Client: The target is a bacterial two-component hybrid sensor and regulator, or possibly one domain of it: MNRLFSEFDALARELGVEKIKTIGDAYMAVAGLPDPNPDAIAAIAKMALGMIDRLGRVNSHFGWPLQIRIGIHSGPVVAGIIGAHRFIYDVWGDTVNVASRLEAYSLPNRIHVSRDIARHLVGRFALEPRGSIDVKGKGKLETFFLSRI

The starting antibody Fv, numbered sequentially along each chain, is: VH: DVQLQESGPSLVKPSQTLSLTCSVTGDSGRPLSVSWIRKFPGNRLEYMGFVYYDGTAYYNPSLKSRISITRDTSKNQYYLDLNSVTTEDTATYYCANKDGAYWGQGTLVTVSA VL: DIVLTQSPATLSVTPGNSVSLSCRASQSVVDFLHWYQQKSHESPRLLIKYDDLLQSGIPSRFSGSGSGTDFTLSINSVETEDFGMYFCQQVLLTPQTFGGGTKLEIK

Here is the predicted structure of the unmutated complex.
Amino acid sequence: MNRLFSEFDALARELGVEKIKTIGDAYMAVAGLPDPNPDAIAAIAKMALGMIDRLGRVNSHFGWPLQIRIGIHSGPVVAGIIGAHRFIYDVWGDTVNVASRLEAYSLPNRIHVSRDIARHLVGRFALEPRGSIDVKGKGKLETFFLSRI
Amino acid sequence: DVQLQESGPSLVKPSQTLSLTCSVTGDSGRPLSVSWIRKFPGNRLEYMGFVYYDGTAYYNPSLKSRISITRDTSKNQYYLDLNSVTTEDTATYYCANKDGAYWGQGTLVTVSA
Amino acid sequence: DIVLTQSPATLSVTPGNSVSLSCRASQSVVDFLHWYQQKSHESPRLLIKYDDLLQSGIPSRFSGSGSGTDFTLSINSVETEDFGMYFCQQVLLTPQTFGGGTKLEIK
Repeated sequence: MNRLFSEFDALARELGVEKIKTIGDAYMAVAGLPDPNPDAIAAIAKMALGMIDRLGRVNSHFGWPLQIRIGIHSGPVVAGIIGAHRFIYDVWGDTVNVASRLEAYSLPNRIHVSRDIARHLVGRFALEPRGSIDVKGKGKLETFFLSRI
Repeated sequence: DVQLQESGPSLVKPSQTLSLTCSVTGDSGRPLSVSWIRKFPGNRLEYMGFVYYDGTAYYNPSLKSRISITRDTSKNQYYLDLNSVTTEDTATYYCANKDGAYWGQGTLVTVSA
Repeated sequence: DIVLTQSPATLSVTPGNSVSLSCRASQSVVDFLHWYQQKSHESPRLLIKYDDLLQSGIPSRFSGSGSGTDFTLSINSVETEDFGMYFCQQVLLTPQTFGGGTKLEIK
């Protein structure tokens, strides 16, 4: 895991994506924060595709059977610095919860995205309709798998 | 505001290459991706392809390797080349931004011996 | 390729009345469908993106609805400036495709 997360950290730096945290075997990142990025959604899509590529190379090198599920959503978040002695930048809100639901309902080595993400990326990336997920308080959200064209 | 204008020949002989230019003026505040669309006699529209603002191009598979869409950022111009034309390529050719919000006026190209 | 079938081919209406134009896709395009107006000797004009997002500068009498394979463009209280051709376009699946159009004409 530490080797894999180090590969993801390098990829995030290359793409201008901000790592937020790891929670066990989960990796969370954001684009467009703390600094605005006019192409943030594309940066996150490239990050996700690159994560699958990096995982594949790490698996082949070490003979590992690891798989990854990825969820992507965009929307407003609450961000802040936490801690009196050590500052930790973190994000909260419904956008994060929806992204987590998309990740959980994804398939191995697939990138699961909300409709809003798909609309911004269509024509630039391939999008396969997957179906709806239920999100409490927001109803059903149409979802897609994202891949390269 | 953004304006697009097509230019090029109105008559091309069969087997030649059709070359059109889309000139873009104004400022959209965002980099443009430009699409080429043609309208055949009888009002059938065909999406030909587009070039993304980073130079990456995507083409309608029906046009296979005979189409090329490119750009020159220093001139703010976008180009369509269609090789080995036949009379079936007679159409009005439009350039548009990828979102379809801005269209050129269109240029009629006739392919005839 | 996704076939978009627009009906009716021609729709005659008296100004002030409301109309609905149909677009049916041969397979689901979710809501990745745009509507254009094209008057004689003019370029297409984008009315609605993604089924129901009315574009800036388009009168509120235009609206879109539907999803999957069945889509409708509605024009409430048609005005004389609304006569012309209307096209739908799907943008989800490669290649992108257009419908055959509906001509809206004065009754």

Consultant: Every structure and binding verdict here comes from computation rather than experiment.

Client: What does LC L53I do?

Consultant: LC Leu53 sits in CDR-L2, with no contacts to assign because the starting design has no reliable pose. The replacement is predicted to be advantageous, and this mutant becomes the incumbent. A pose emerges in which LC Ile53 grazes target Arg119. So faint a contact hardly explains the gain, though the β-branched side chain may steady the loop.

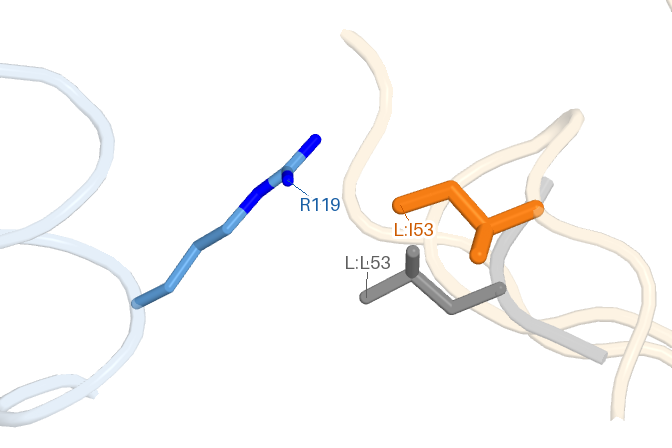
LC L53I beside target Arg119, with the old side chain gray, the new one orange and target residues blue. Here and below, any dashes link polar atoms that lie close in one sampled model; only those that persist from model to model count as bonds in the text.

Client: How about HC F50N+Y52R+Y58Q with LC L92K?

Consultant: In CDR-H2, HC Phe50 rests on target Gly123, and HC Tyr58 brushes it. HC Tyr52 lies against target Arg124 and hydrogen-bonds to the backbone there and at Val122. In CDR-L3, LC Leu92 skims target Val122, Leu127 and Pro129. The combination is predicted to be severely damaging, leaving no dependable pose. Stripping aromatic rings and adding positive charge near an arginine could both hurt, but the causes cannot be separated.

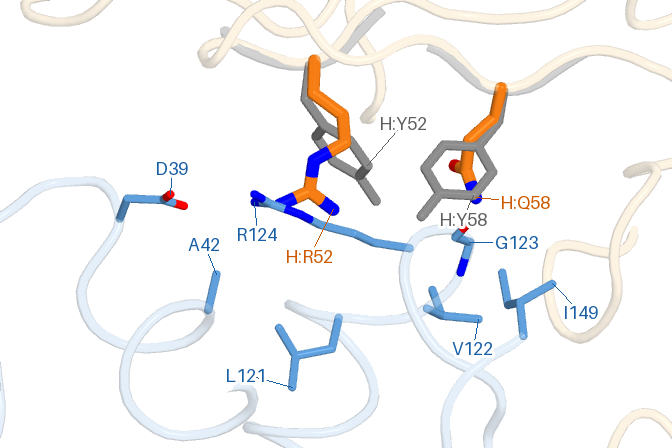
HC Y52R+Y58Q overlaid on the incumbent's pose, near target Asp39, Val122, Gly123, Arg124 and Ile149.

Client: And HC P31Y?

Consultant: HC Pro31, in CDR-H1, only just reaches target Pro38. Tyrosine is predicted to be tolerated, with essentially no change, so the incumbent keeps proline. The new ring does settle against Pro38, but extra contact there apparently adds little.

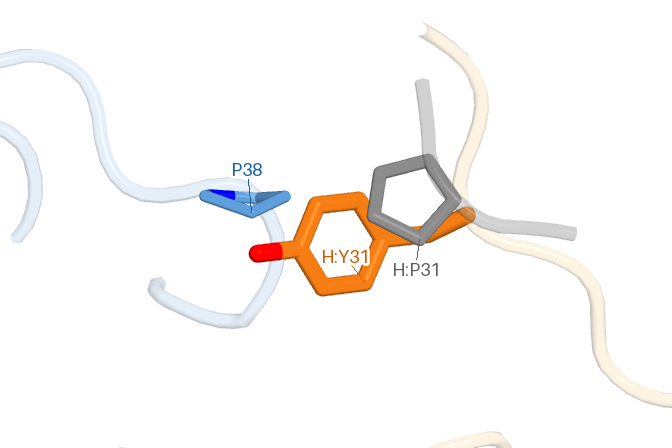
HC P31Y next to target Pro38.

Client: What happens with HC T56Q?

Consultant: HC Thr56, in CDR-H2, has no lasting contact with the target. This mutant is predicted to be advantageous and takes over as incumbent. HC Gln56 finds no steady partner either, but HC Phe50 now leans on target Arg124, and LC Leu92 on target Pro129. The benefit seems indirect, perhaps from a change in how the antibody sits.

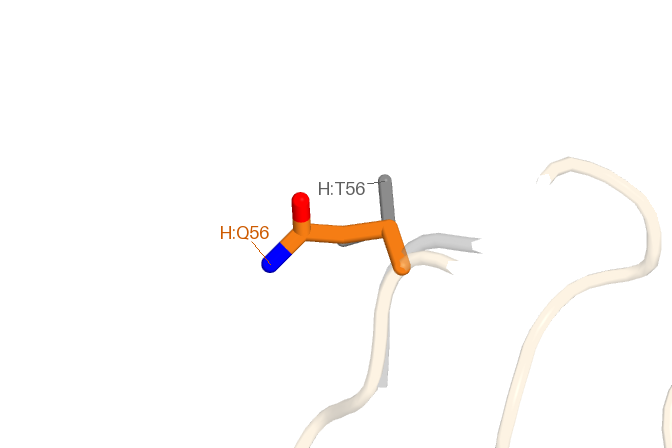
HC T56Q, with no target residue near enough to draw.

Client: What about LC Q96M?

Consultant: LC Gln96, in CDR-L3, does not consistently touch the target. Methionine is predicted to be damaging here and is not kept. The pose becomes uncertain, and no lost glutamine contact accounts for that.

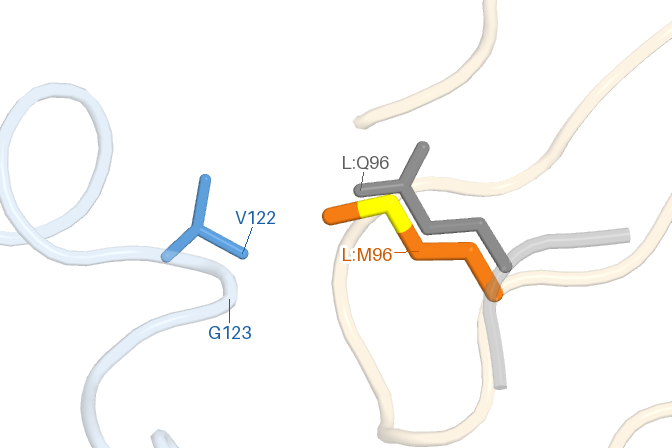
LC Q96M near target Val122 and Gly123.

Client: How does LC Y50G fare?

Consultant: LC Tyr50, in CDR-L2, lies against target Arg119 and hydrogen-bonds to its backbone. Glycine is predicted to be highly damaging, so tyrosine stays. No convincing pose survives, probably because a broad ring suits the long side chain of this helical arginine and glycine offers nothing in its place.

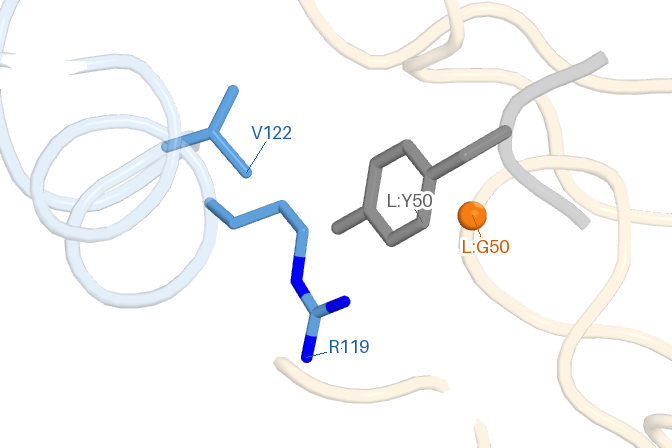
LC Y50G beside target Arg119 and Val122.

Client: And LC L93Y?

Consultant: LC Leu93, in CDR-L3, makes glancing contact with target Leu127. The replacement is predicted to be advantageous and joins the incumbent. LC Tyr93 sits against Pro129 on the same target strand. Aromatic faces pair well with proline rings, which plausibly explains the gain.

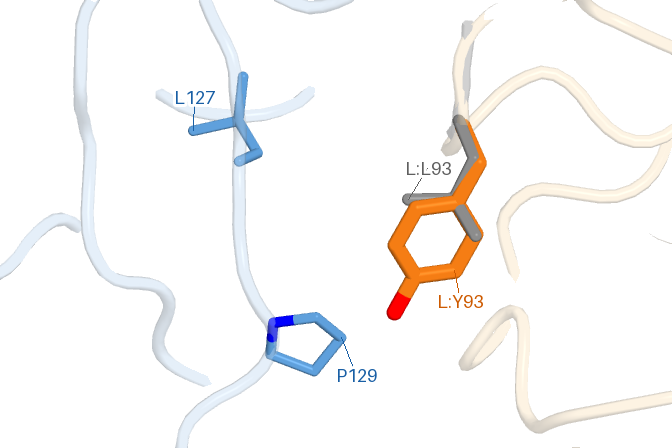
LC L93Y with target Leu127 and Pro129.

Client: What does LC Y50G do in this background?

Consultant: LC Tyr50 still rests on target Arg119, though without a steady hydrogen bond. Once again its removal is predicted to be severely damaging, and the incumbent stands. LC Gly50 holds no contact with the target, which suggests that the ring's packing matters in itself.

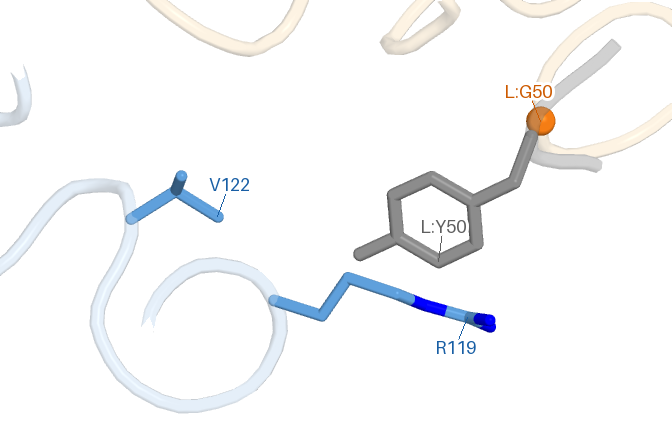
LC Y50G in the LC Tyr93 background, near target Arg119 and Val122.

Client: What of HC F50H+Y52F+Y53F with LC L92M?

Consultant: HC Phe50 covers target Gly123 and Arg124. HC Tyr52 presses on Arg124 and hydrogen-bonds to it and to target Asp39, while HC Tyr53 grazes target Pro38 and Asp39. LC Leu92 sits on target Pro129. Together the replacements are predicted to be damaging, and none is kept.

Several contacts do appear. HC His50 hydrogen-bonds to the Gly123 backbone, HC Phe52 lies on Gly123 and Arg124, LC Met92 spreads over target Leu127, Pro129 and Phe144, and HC Asp54 forms a salt bridge with target Lys46. However, the HC Tyr52 hydrogen bonds vanish, HC Phe53 loses touch, and HC positions 50 and 58 no longer pack against Arg124. Those losses may outweigh the additions.

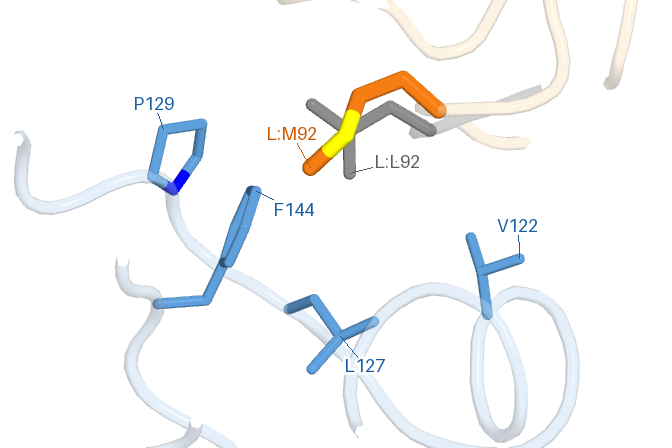
LC L92M among target Val122, Leu127, Pro129 and Phe144.

Client: And LC Q96M on the present incumbent?

Consultant: LC Gln96 still lacks a regular target partner. This time methionine is predicted to be tolerated, making no real difference, and glutamine remains. LC Met96 brushes target Val122 and Gly123, while LC Tyr93 loses its packing on target Pro129. Methionine helps in neither background, and its cost seems to depend on the rest of the design.

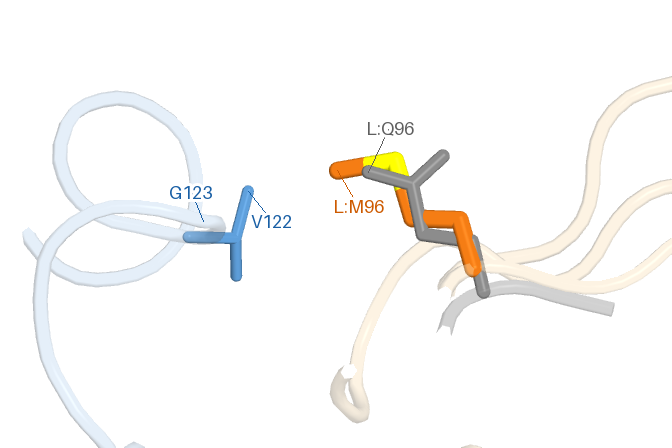
LC Q96M in the LC Tyr93 background, beside target Val122 and Gly123.

Client: How about HC F50L+Y52F with LC V30R+Y50F?

Consultant: HC Phe50 and Tyr52 hold target Gly123, Arg124 and Asp39 as before. LC Val30, in CDR-L1, nestles against target Pro129, Glu142 and Phe144, and LC Tyr50 lies on target Arg119. This set is predicted to be damaging, leaving the incumbent in place.

HC Leu50 scarcely reaches Gly123, and HC Phe52 keeps Arg124 but loses the hydrogen bonds. LC Arg30 retains only Pro129, with no salt bridge to Glu142. LC Phe50 stays on Arg119, and HC Asp54 again pairs with target Lys46. Thinner packing and lost hydrogen bonds are the likely costs, though no single replacement can be blamed.

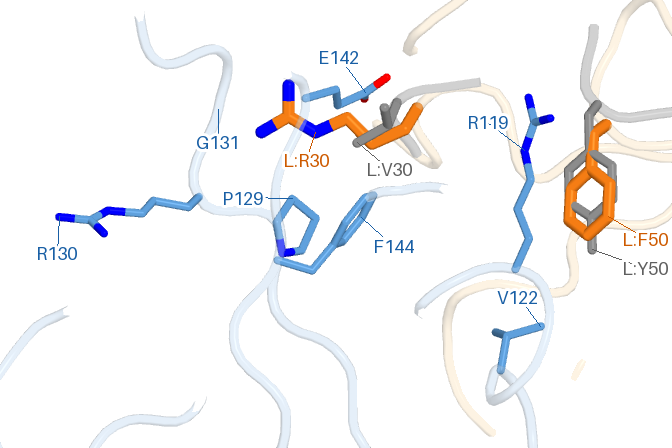
LC V30R+Y50F near target Arg119, Pro129, Glu142 and Phe144.

Client: What comes of HC Y58W+G100F+A101D with LC T94N?

Consultant: HC Tyr58 leans on target Arg124. HC Gly100 and Ala101 in CDR-H3, and LC Thr94 in CDR-L3, have no stable target contacts. The mutant is predicted to be strongly advantageous and becomes the incumbent.

HC Trp58 rests on target Ile149, and LC Asn94 hydrogen-bonds to the backbone of target Gly123. HC Phe100 and Asp101 still make no steady contact. Elsewhere, HC Pro31 packs against target Asp39, HC Asp54 gains a salt bridge to target Lys46, and HC Gln56 bonds to the Arg124 backbone, while HC Tyr52 gives up its hydrogen bond to Arg124. A larger ring on a hydrophobic residue and an amide on exposed backbone both make chemical sense, but the credit belongs to the set.

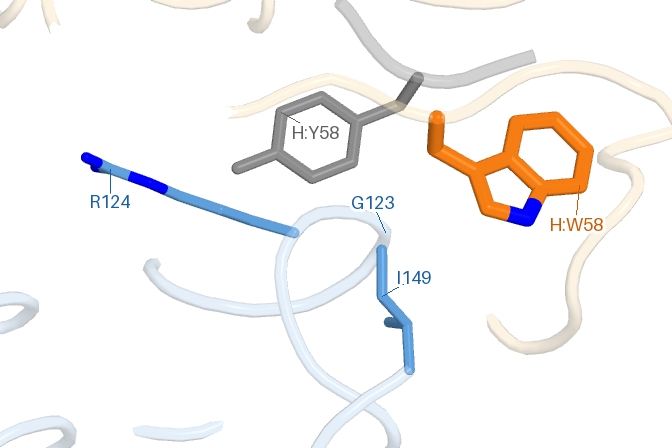
HC Y58W with target Gly123, Arg124 and Ile149.

Client: What about LC Y50F alone?

Consultant: In this incumbent, LC Tyr50 both lies on target Arg119 and hydrogen-bonds to its backbone. Phenylalanine is predicted to be tolerated, with no appreciable change, and tyrosine is retained. LC Phe50 keeps the packing without the bond. Set beside the glycine mutants, this implies that the ring matters and the hydroxyl is dispensable.

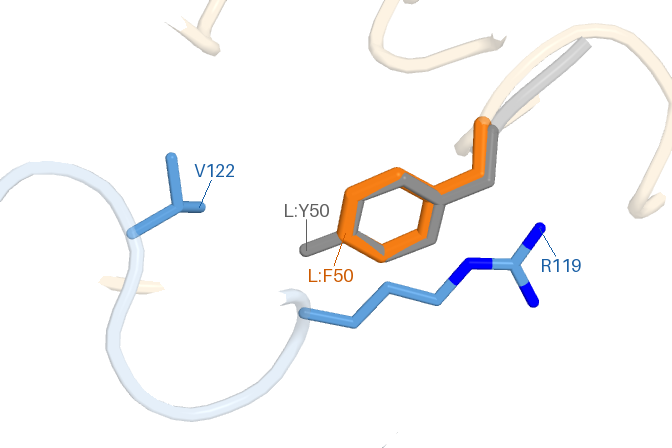
LC Y50F beside target Arg119 and Val122.

Client: And HC F50L alone?

Consultant: HC Phe50 lies across target Gly123 and Arg124. Leucine is predicted to be very damaging and is not adopted. HC Leu50 has no lasting contact, HC Pro31 leaves target Asp39, and HC Gln56 loses its bond to the Arg124 backbone. HC Tyr52 gains such a bond, and HC Asp54 escapes the like charge of Asp39, but these do not compensate. A flat ring probably fits the surface left open by glycine in a way that branched leucine cannot.

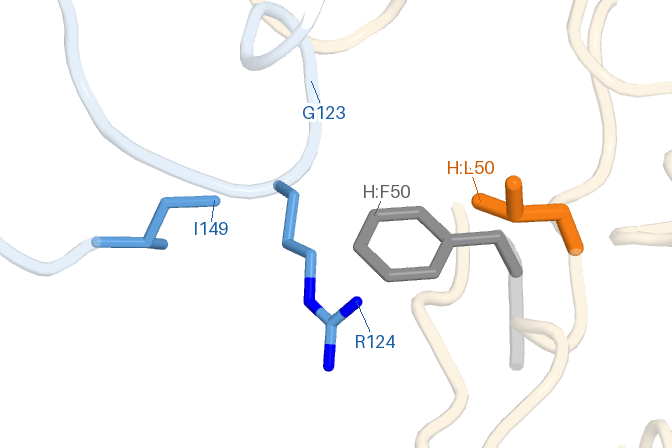
HC F50L near target Gly123, Arg124 and Ile149.

Client: What does HC Y52H+Y53F with LC I53L+L92D give?

Consultant: HC Tyr52 rests on target Arg124, and HC Tyr53 packs against and hydrogen-bonds to target Asp39. LC Ile53 grazes target Arg119, and LC Leu92 sits on target Pro129. The combination is predicted to be severely damaging, with no trustworthy pose, so the incumbent holds. It removes the hydroxyl facing Asp39, shrinks a ring, reverses an earlier gain and puts a charge on a hydrophobic patch. Any of these could contribute.

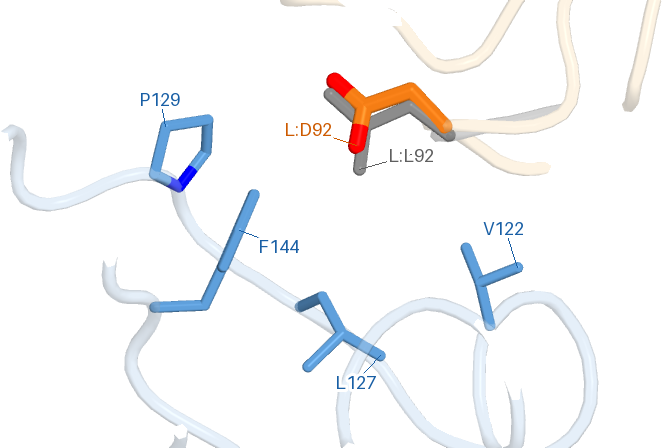
LC L92D overlaid on the incumbent's pose, among target Val122, Leu127, Pro129 and Phe144.

Client: Which design is best overall?

Consultant: The one carrying HC T56Q+Y58W+G100F+A101D and LC L53I+L93Y+T94N. It is predicted to be strongly advantageous over the start, with a confidently modelled interface.

Its sequence is: VH: DVQLQESGPSLVKPSQTLSLTCSVTGDSGRPLSVSWIRKFPGNRLEYMGFVYYDGQAWYNPSLKSRISITRDTSKNQYYLDLNSVTTEDTATYYCANKDFDYWGQGTLVTVSA VL: DIVLTQSPATLSVTPGNSVSLSCRASQSVVDFLHWYQQKSHESPRLLIKYDDILQSGIPSRFSGSGSGTDFTLSINSVETEDFGMYFCQQVLYNPQTFGGGTKLEIK

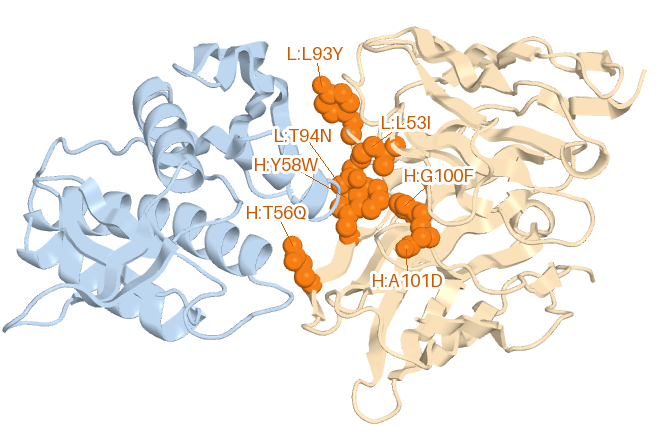
The final complex, with the target pale blue, the binder pale orange and side chains that differ from the start as orange spheres.

Client: So what does this target want from a binder?

Consultant: The predictions most clearly favor aromatic rings at two sites: HC Phe50 on the target's Gly123–Arg124 loop, and tyrosine or phenylalanine at LC 50 on target Arg119. They also favor nonpolar packing around target Pro129 and Phe144, supplied by LC Val30, Phe32, Leu92 and Tyr93, along with isoleucine at LC 53 and glutamine at HC 56.

Other features of the best model are not tested singly. HC Trp58 covers target Ile149, and HC Tyr52 and Tyr53 meet target Arg124 and Asp39. LC Asn94 and HC Lys98 hydrogen-bond to the target backbone at Gly123 and Val122. Acidic residues answer the target's basic ones, with LC Asp31 facing Arg115 and Arg119, and HC Asp54 facing Lys46 and Arg124, albeit close to Asp39.

The predictions argue against glycine at LC 50 and leucine at HC 50. More tentatively, since these changes come only in combinations, they disfavor charges at LC 30 or 92 and replacing HC Tyr52 or Tyr53.